The target was the DUF5067 domain-containing protein from Vagococcus sp.

Target sequence: VVKDSESSYDSSKRVLKSPTFELTFLSAELKKDIDGNDSWYVYANIKNLSKESITPDSIWNAYLKFSDKEKSDEALYQQVLPKKDLDGSEYKTAIDNMSKEIKPNETMKVGVFYALPKDKSIFLSVINEDMTVFHTEELSIPFK

Starting nanobody (VHH), numbered sequentially along the chain: EVQLVESGGGLVQAGGSLRLSCVASGIIFRINIMAWYRQPPGNERDWVATILGDLTTYADSVKGRFTVSRDNAKNTLYLQMNSLEPEDTATYYCWDFSNRIWGQGTLVTVSS

This is the structural model for those sequences.
Amino acid sequence: VVKDSESSYDSSKRVLKSPTFELTFLSAELKKDIDGNDSWYVYANIKNLSKESITPDSIWNAYLKFSDKEKSDEALYQQVLPKKDLDGSEYKTAIDNMSKEIKPNETMKVGVFYALPKDKSIFLSVINEDMTVFHTEELSIPFK
Amino acid sequence: EVQLVESGGGLVQAGGSLRLSCVASGIIFRINIMAWYRQPPGNERDWVATILGDLTTYADSVKGRFTVSRDNAKNTLYLQMNSLEPEDTATYYCWDFSNRIWGQGTLVTVSS
């Protein structure tokens, strides 16, 4: 149940609930990219609670910020895998889903790669519909 | 390529109204979260309003006076601005959260 105009975040279940969607972080894992640089991958579920279709990347970019410092103005860059490395990989479906349509009441699994900061500190900031951060926490990666 | 083009700005007297349009072209995510921002002269860009599906949210300074809406058939985002005040003078930009792109802006000048 969603109240008008307010989102909430449950750290223990890793669930972001908004009036229009519910996003659950399912897992995150440490990886190496194709050049051997440290990266990490986060896998999530998004359920569309609205009466209109939504796209995962809009939700992701509007409500979530990952950074290497608790109070950083700069977000970590999402990594784009070259098509040749993405095709045939286990990540293809979830990454492709980021730009697809989630119809009303449907659910879609998505995934995003990020560069891993040198000191490996990662902070999640969760943003409300009024564009303010209402929750910040340091993430321990990996998790399931 | 996605492009956003704002229009509808101009000079208006305090108390007046304007409607801004933002037309999206290229690969279009008509279901994207979109927003209006404004940049007053000599200042930073400030958030004005966001639309996601049926949900609209507004900065306190414009609540009750501005209305964001969209026409998905025309790939157009609108901002209806009523009861304009000189403090609303700014270049207004639309923003697409999915593609992370801005429009070029449209200037609104509100004279006293």

All structures here, and all gains, losses and ties in binding, were computed rather than measured.

## Design 1: R100S

In the R100S variant, the predicted interaction with the target was weakened. R100, in the binder's CDR3, had hydrogen-bonded to target N61, which the short serine hardly reached. Binder S98 gained hydrogen bonds to target T55 and S58 but stopped packing against S58. Position 100 probably needed more reach than serine offered.

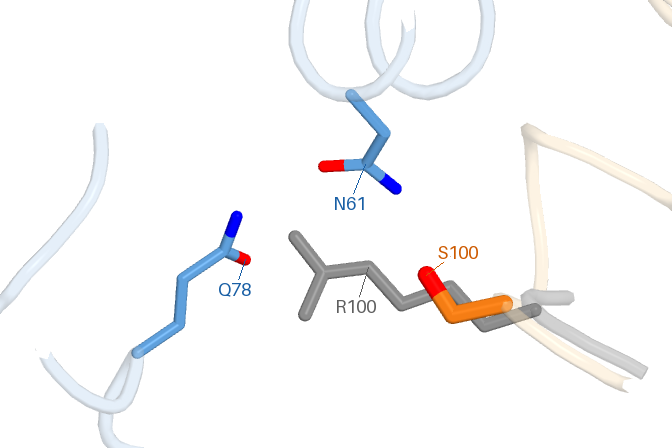
R100S beside target N61 and Q78, with the old side chain in gray, the new one in orange and target residues in blue. In every panel, a dashed line is a polar contact in that particular model; the text follows the consensus of the predictions, so the two can differ.

## Design 2: G53S+S98T

For G53S+S98T, predicted binding got worse. In CDR2, S53 added a hydrogen bond to target S50, where glycine had only grazed target E52. In CDR3, T98 hydrogen-bonded to target S58 and, through its backbone, to N61, but gave up serine's bond to target D57. More hydrogen bonds did not make a better design.

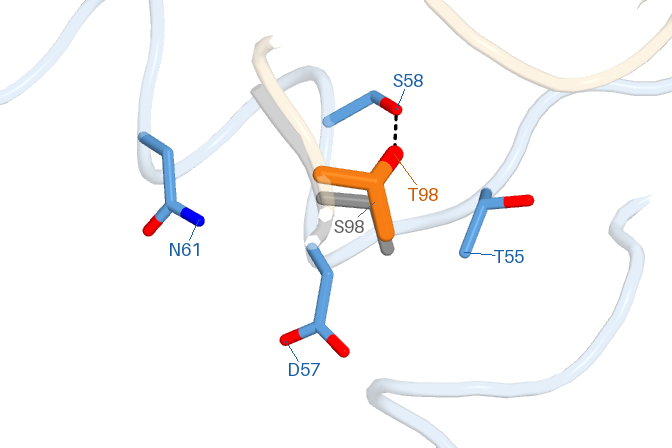
S98T with target T55, D57, S58 and N61.

## Design 3: G53F+L55M

The computed outcome for G53F+L55M was a large loss against the parent sequence. Binder L55, in CDR2, had rested on target T20 and E129, but the variant could not be placed reliably, so its contacts were unknown. A phenyl ring replacing glycine may have crowded the loop, though the methionine could also have contributed.

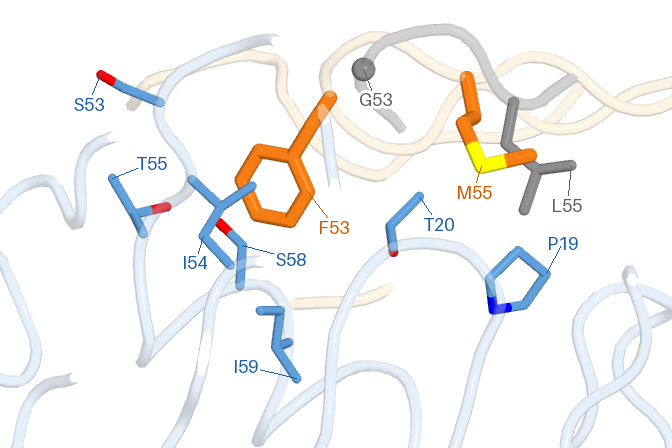
G53F+L55M with target P19, T20, S53, I54, T55, S58 and I59.

## Design 4: N32Y+D54H

N32Y+D54H likely made a poorer binder than the parent sequence. In CDR2, histidine removed the negative charge near target E52 and formed a backbone hydrogen bond to it. In CDR1, however, tyrosine lost asparagine's hydrogen bond to target T55 and only brushed S58, while binder I33 lost its backbone bond to target S58. These CDR1 losses may have outweighed the charge relief.

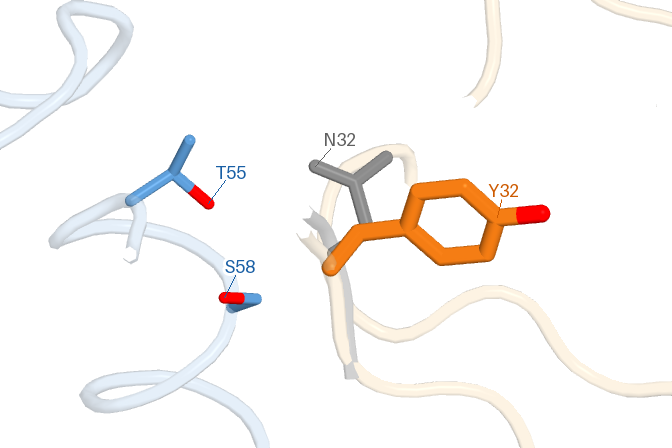
N32Y with target T55 and S58.

## Design 5: R30K+I31G

With R30K+I31G, the binder was predicted to bind much more avidly. Binder I31 had lain against target S53, I54 and E101. Glycine replaced that packing with main-chain hydrogen bonds to target T55, one of them backbone to backbone, and binder L52 gained contact with target I54. K30 touched the target only lightly, where arginine had made no lasting contact. Removing a side chain plausibly let the CDR1 backbone approach T55, although the edits were not tested separately. This design became the parent sequence.

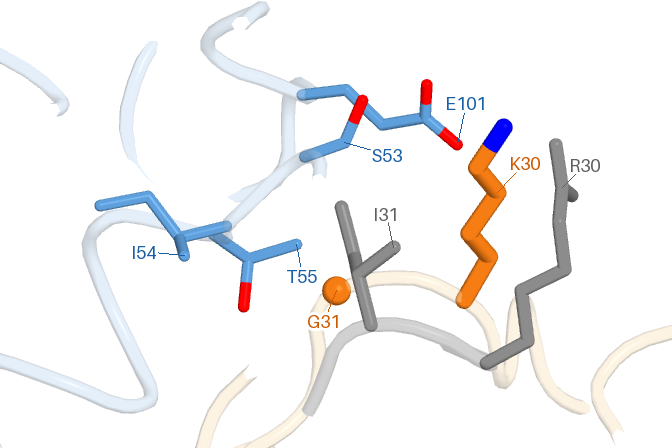
R30K+I31G with target S53, I54, T55 and E101.

## Design 6: G31R

Carrying G31R, the binder was expected to bind far less readily. Arginine lost glycine's main-chain bonds to target T55 and scarcely touched it. Binder I33 also lost its backbone bond to target S58, and binder L52 left target I54. As a lone edit, this showed that position 31 mattered, probably because glycine allowed a close backbone fit.

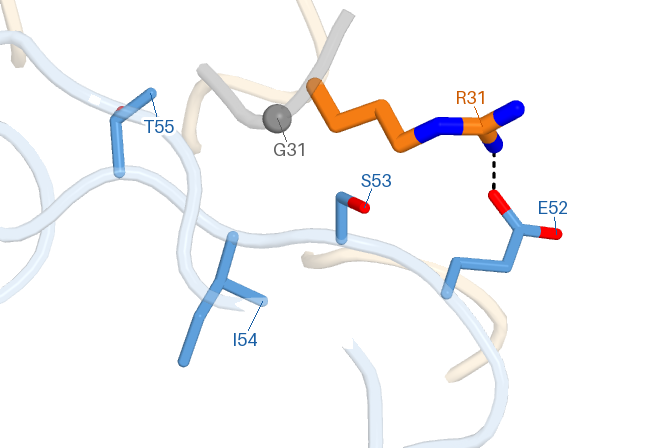
G31R with target E52, S53, I54 and T55.

## Design 7: G31N+L55R

In the G31N+L55R variant, the modelled interaction was weakened. N31 packed against target S53 and I54 and hydrogen-bonded to E101, but the bonds to T55 disappeared. R55 traded leucine's contact with target T20 for packing against P19 and salt bridges to E6 and E129. Binder S98 and R100 also lost their bonds to target N61. The new charge pairs evidently did not cover these losses.

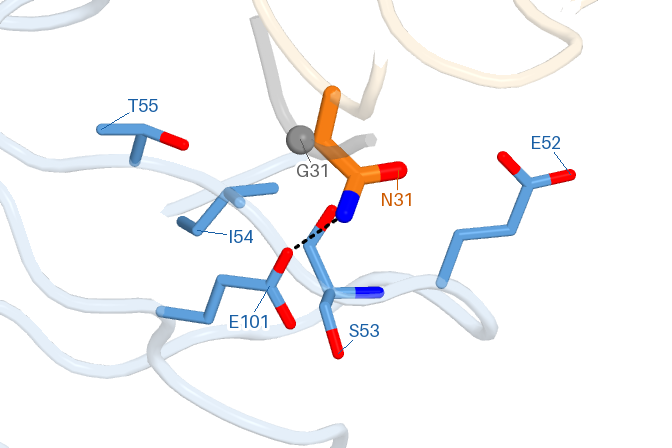
G31N with target E52, S53, I54, T55 and E101.

## Design 8: I33Y

For I33Y, predicted binding stayed about where it was. Tyrosine kept this CDR1 position's backbone bond and packing with target S58, and exchanged contact with target I59 for A62, Y63 and M131. Meanwhile, binder L52 left target T20, and binder T57 lost its bond to the backbone of target E129. The ring's wider coverage seemed to be offset in CDR2, and I33 was retained.

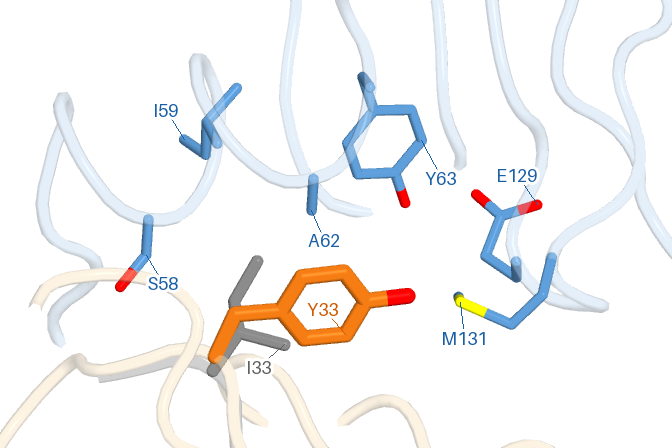
I33Y with target S58, I59, A62, Y63, E129 and M131.

## Design 9: D54N

The computed outcome for D54N was a wash. Aspartate had only skimmed target S50, K51 and E52, and asparagine skimmed E52 alone. With so little contact, the charge at position 54 appeared to matter little in this parent sequence, which kept D54.

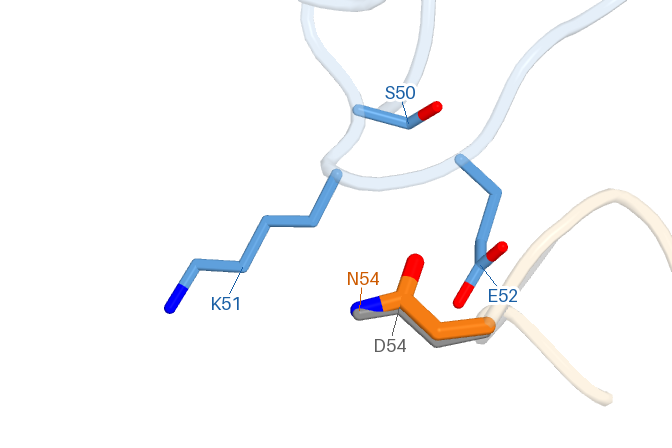
D54N with target S50, K51 and E52.

## Design 10: G31E+R100M

G31E+R100M likely made a far poorer binder than the parent sequence. E31 packed against target S53 but lost the bonds to T55 and brought a negative charge near target E52. M100 still lay against target N61 without arginine's hydrogen bond, and binder S98 lost its bond to target D57. The result echoed G31R, though methionine's share could not be separated.

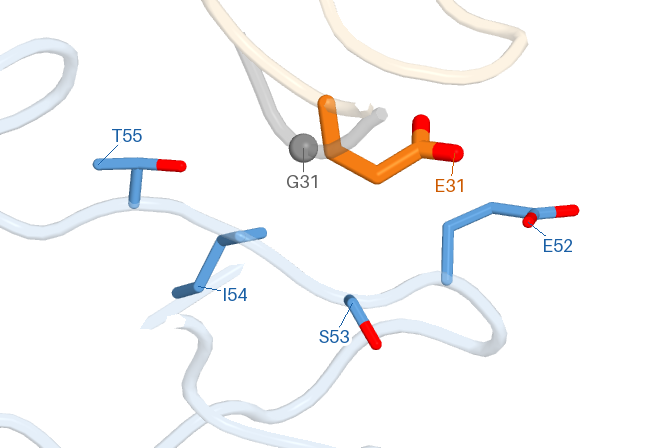
G31E with target E52, S53, I54 and T55.

## Design 11: R100L

With R100L, the binder was predicted to bind more avidly. Leucine kept the packing against target N61 and dropped the hydrogen bond. Elsewhere, binder I33 reached target I54 and binder D54 formed hydrogen bonds to target S50, while binder L52 left target T20 and I54. Set beside R100S, this suggested that covering N61 with enough nonpolar side chain counted for more than hydrogen-bonding to it. L100 was carried forward.

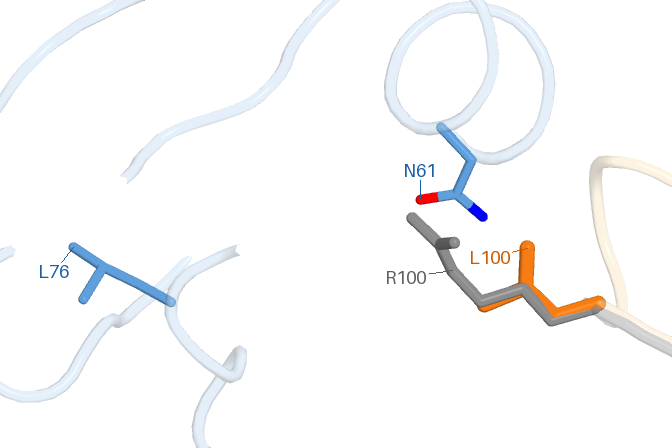
R100L with target N61 and L76.

## Design 12: K30L+G53N

Carrying K30L+G53N, the binder was expected to bind less readily. Position 30 shifted from target S53 to E52. N53 packed against target E52 and bonded to the backbone of target S53, where glycine had made only glancing contacts. Binder D54, however, lost its backbone bond to target S50 and now sat near the like-charged E52. Filling position 53 may have displaced its neighbor, but losing the lysine could also have mattered.

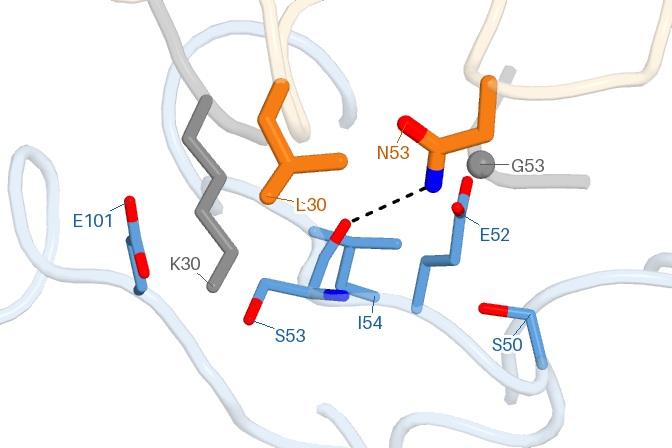
K30L+G53N with target S50, E52, S53, I54 and E101.

## Design 13: L52I+F97Y

In the L52I+F97Y variant, the predicted interaction was strengthened. In CDR2, isoleucine kept leucine's contact with target Y63 and added T20. In CDR3, tyrosine did what phenylalanine had done, packing against target S58 and A62 with a backbone bond to N61. Binder K30 gained packing against target E101, and binder I33 against A62. Snugger nonpolar packing may explain the gain, though neither edit was isolated. Both entered the parent sequence.

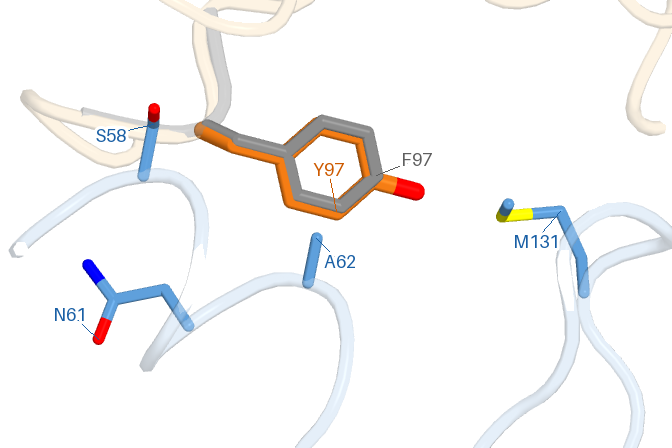
F97Y with target S58, N61, A62 and M131.

## Design 14: G31F+N32Y

For G31F+N32Y, predicted binding got worse. F31 packed against target S53, I54 and E101 and kept the backbone-to-backbone bond with T55, but lost glycine's other bond to it. Y32 leaned on T55 without asparagine's hydrogen bond, and binder K30 lost its salt bridge to target E101. Aromatic packing seemed a poor substitute for these polar contacts.

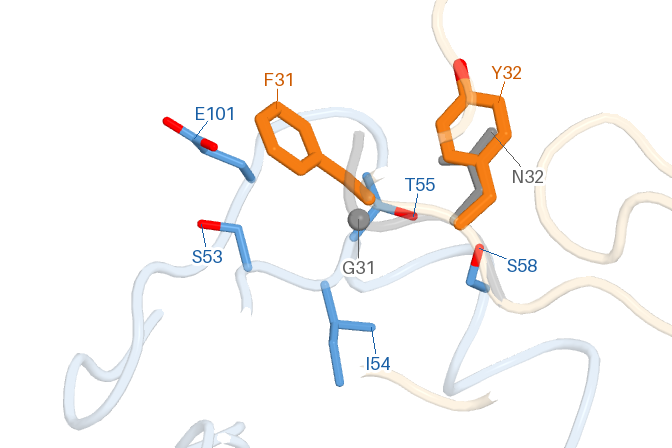
G31F+N32Y with target S53, I54, T55, S58 and E101.

## Design 15: G31I+D54K

The computed outcome for G31I+D54K was a large loss. No dependable binding pose emerged, so the new contacts were unknown. The edits replaced both the glycine bonded to target T55 and the aspartate bonded to target S50 and the backbone of K51. Lysine might also have been repelled by K51, but either edit could have been responsible.

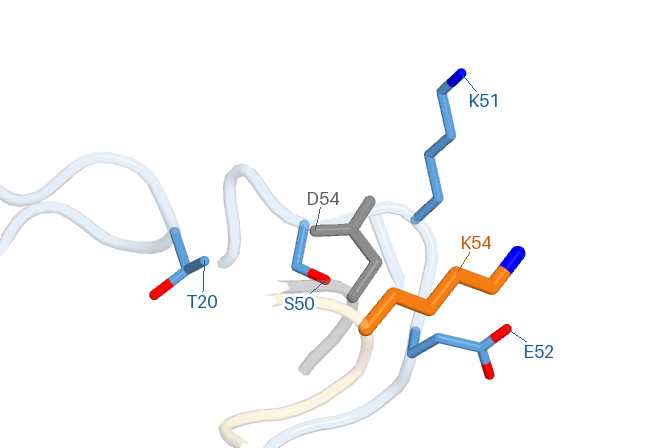
D54K with target T20, S50, K51 and E52, with the variant laid onto the earlier design's pose.

## Design 16: D54E+Y97F

D54E+Y97F was likely on par with the parent sequence. Glutamate kept most of aspartate's contacts with target S50 and K51, losing only its backbone bond to S50. Phenylalanine kept tyrosine's contacts and added target M131, while binder K30 lost its salt bridge to target E101. Both conservative swaps appeared tolerable together, hinting that the tyrosine hydroxyl was dispensable. Neither was carried forward.

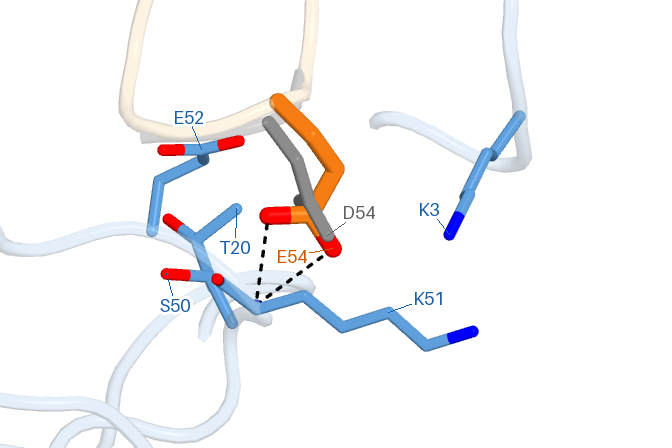
D54E with target K3, T20, S50, K51 and E52.

## Design 17: G53M+S98Y

With G53M+S98Y, the binder was predicted to bind much less avidly. M53 pressed against target T20, S50, E52 and I54. Y98 packed against target T55, D57 and S99 but lost serine's hydrogen bond to D57. Binder N32 lost its bond to target T55, K30 its salt bridge, and I52 its contact with target Y63. The added bulk probably pushed the loops out of position.

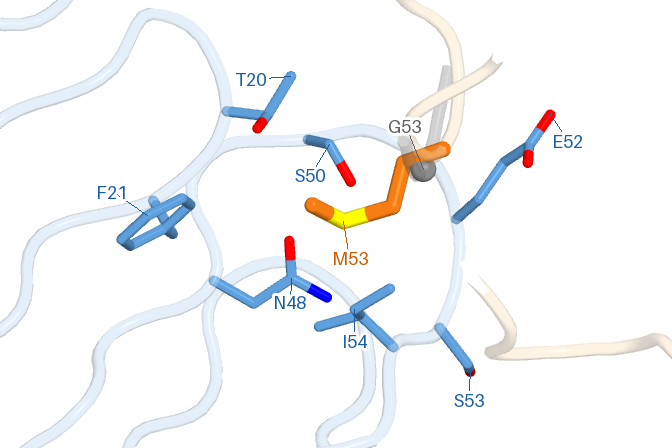
G53M with target T20, F21, N48, S50, E52, S53 and I54.

## What the predictions favored

The best design was design 13, which carried R30K+I31G+L52I+F97Y+R100L. It had a confidently modelled interface and was predicted to bind far better than the starting nanobody.

Final sequence: EVQLVESGGGLVQAGGSLRLSCVASGIIFKGNIMAWYRQPPGNERDWVATIIGDLTTYADSVKGRFTVSRDNAKNTLYLQMNSLEPEDTATYYCWDYSNLIWGQGTLVTVSS

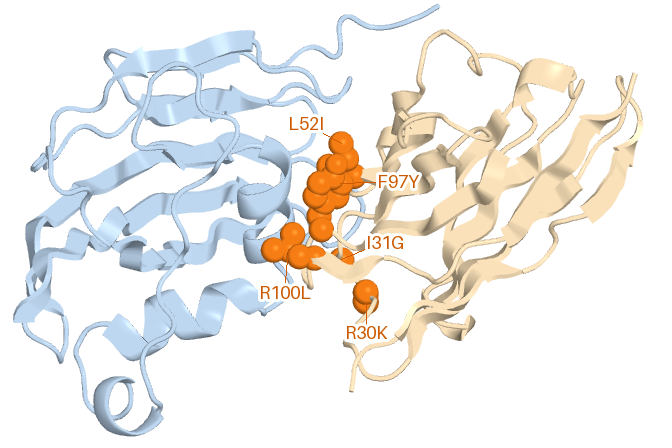
The whole final complex, with the target in pale blue, the binder in pale orange and side chains that differ from the start as orange spheres.

The predictions favored a CDR1 held close to target T55, with glycine at binder position 31 for main-chain bonding, N32 for a further hydrogen bond and K30 paired with target E101. Against the target's helical stretch from S58 to Y63, they favored nonpolar or aromatic side chains: isoleucine or tyrosine at 33, isoleucine at 52, phenylalanine or tyrosine at 97 and leucine at 100. Small, polar S98 suited target D57, and aspartate or glutamate at 54 suited target S50 and K51. Binder L55 covered target P19 and T20, while binder W47, T50 and T57 held the target's E129 to M131 loop, although those three were never varied.

The main things to avoid were replacing G31 and shortening position 100 to serine. Side chains at 53, tyrosine at 32 and larger residues at 98 also appeared only in losing designs, though always alongside another edit. Added contacts generally did not pay when the existing hydrogen bonds to target T55 or D57 were lost.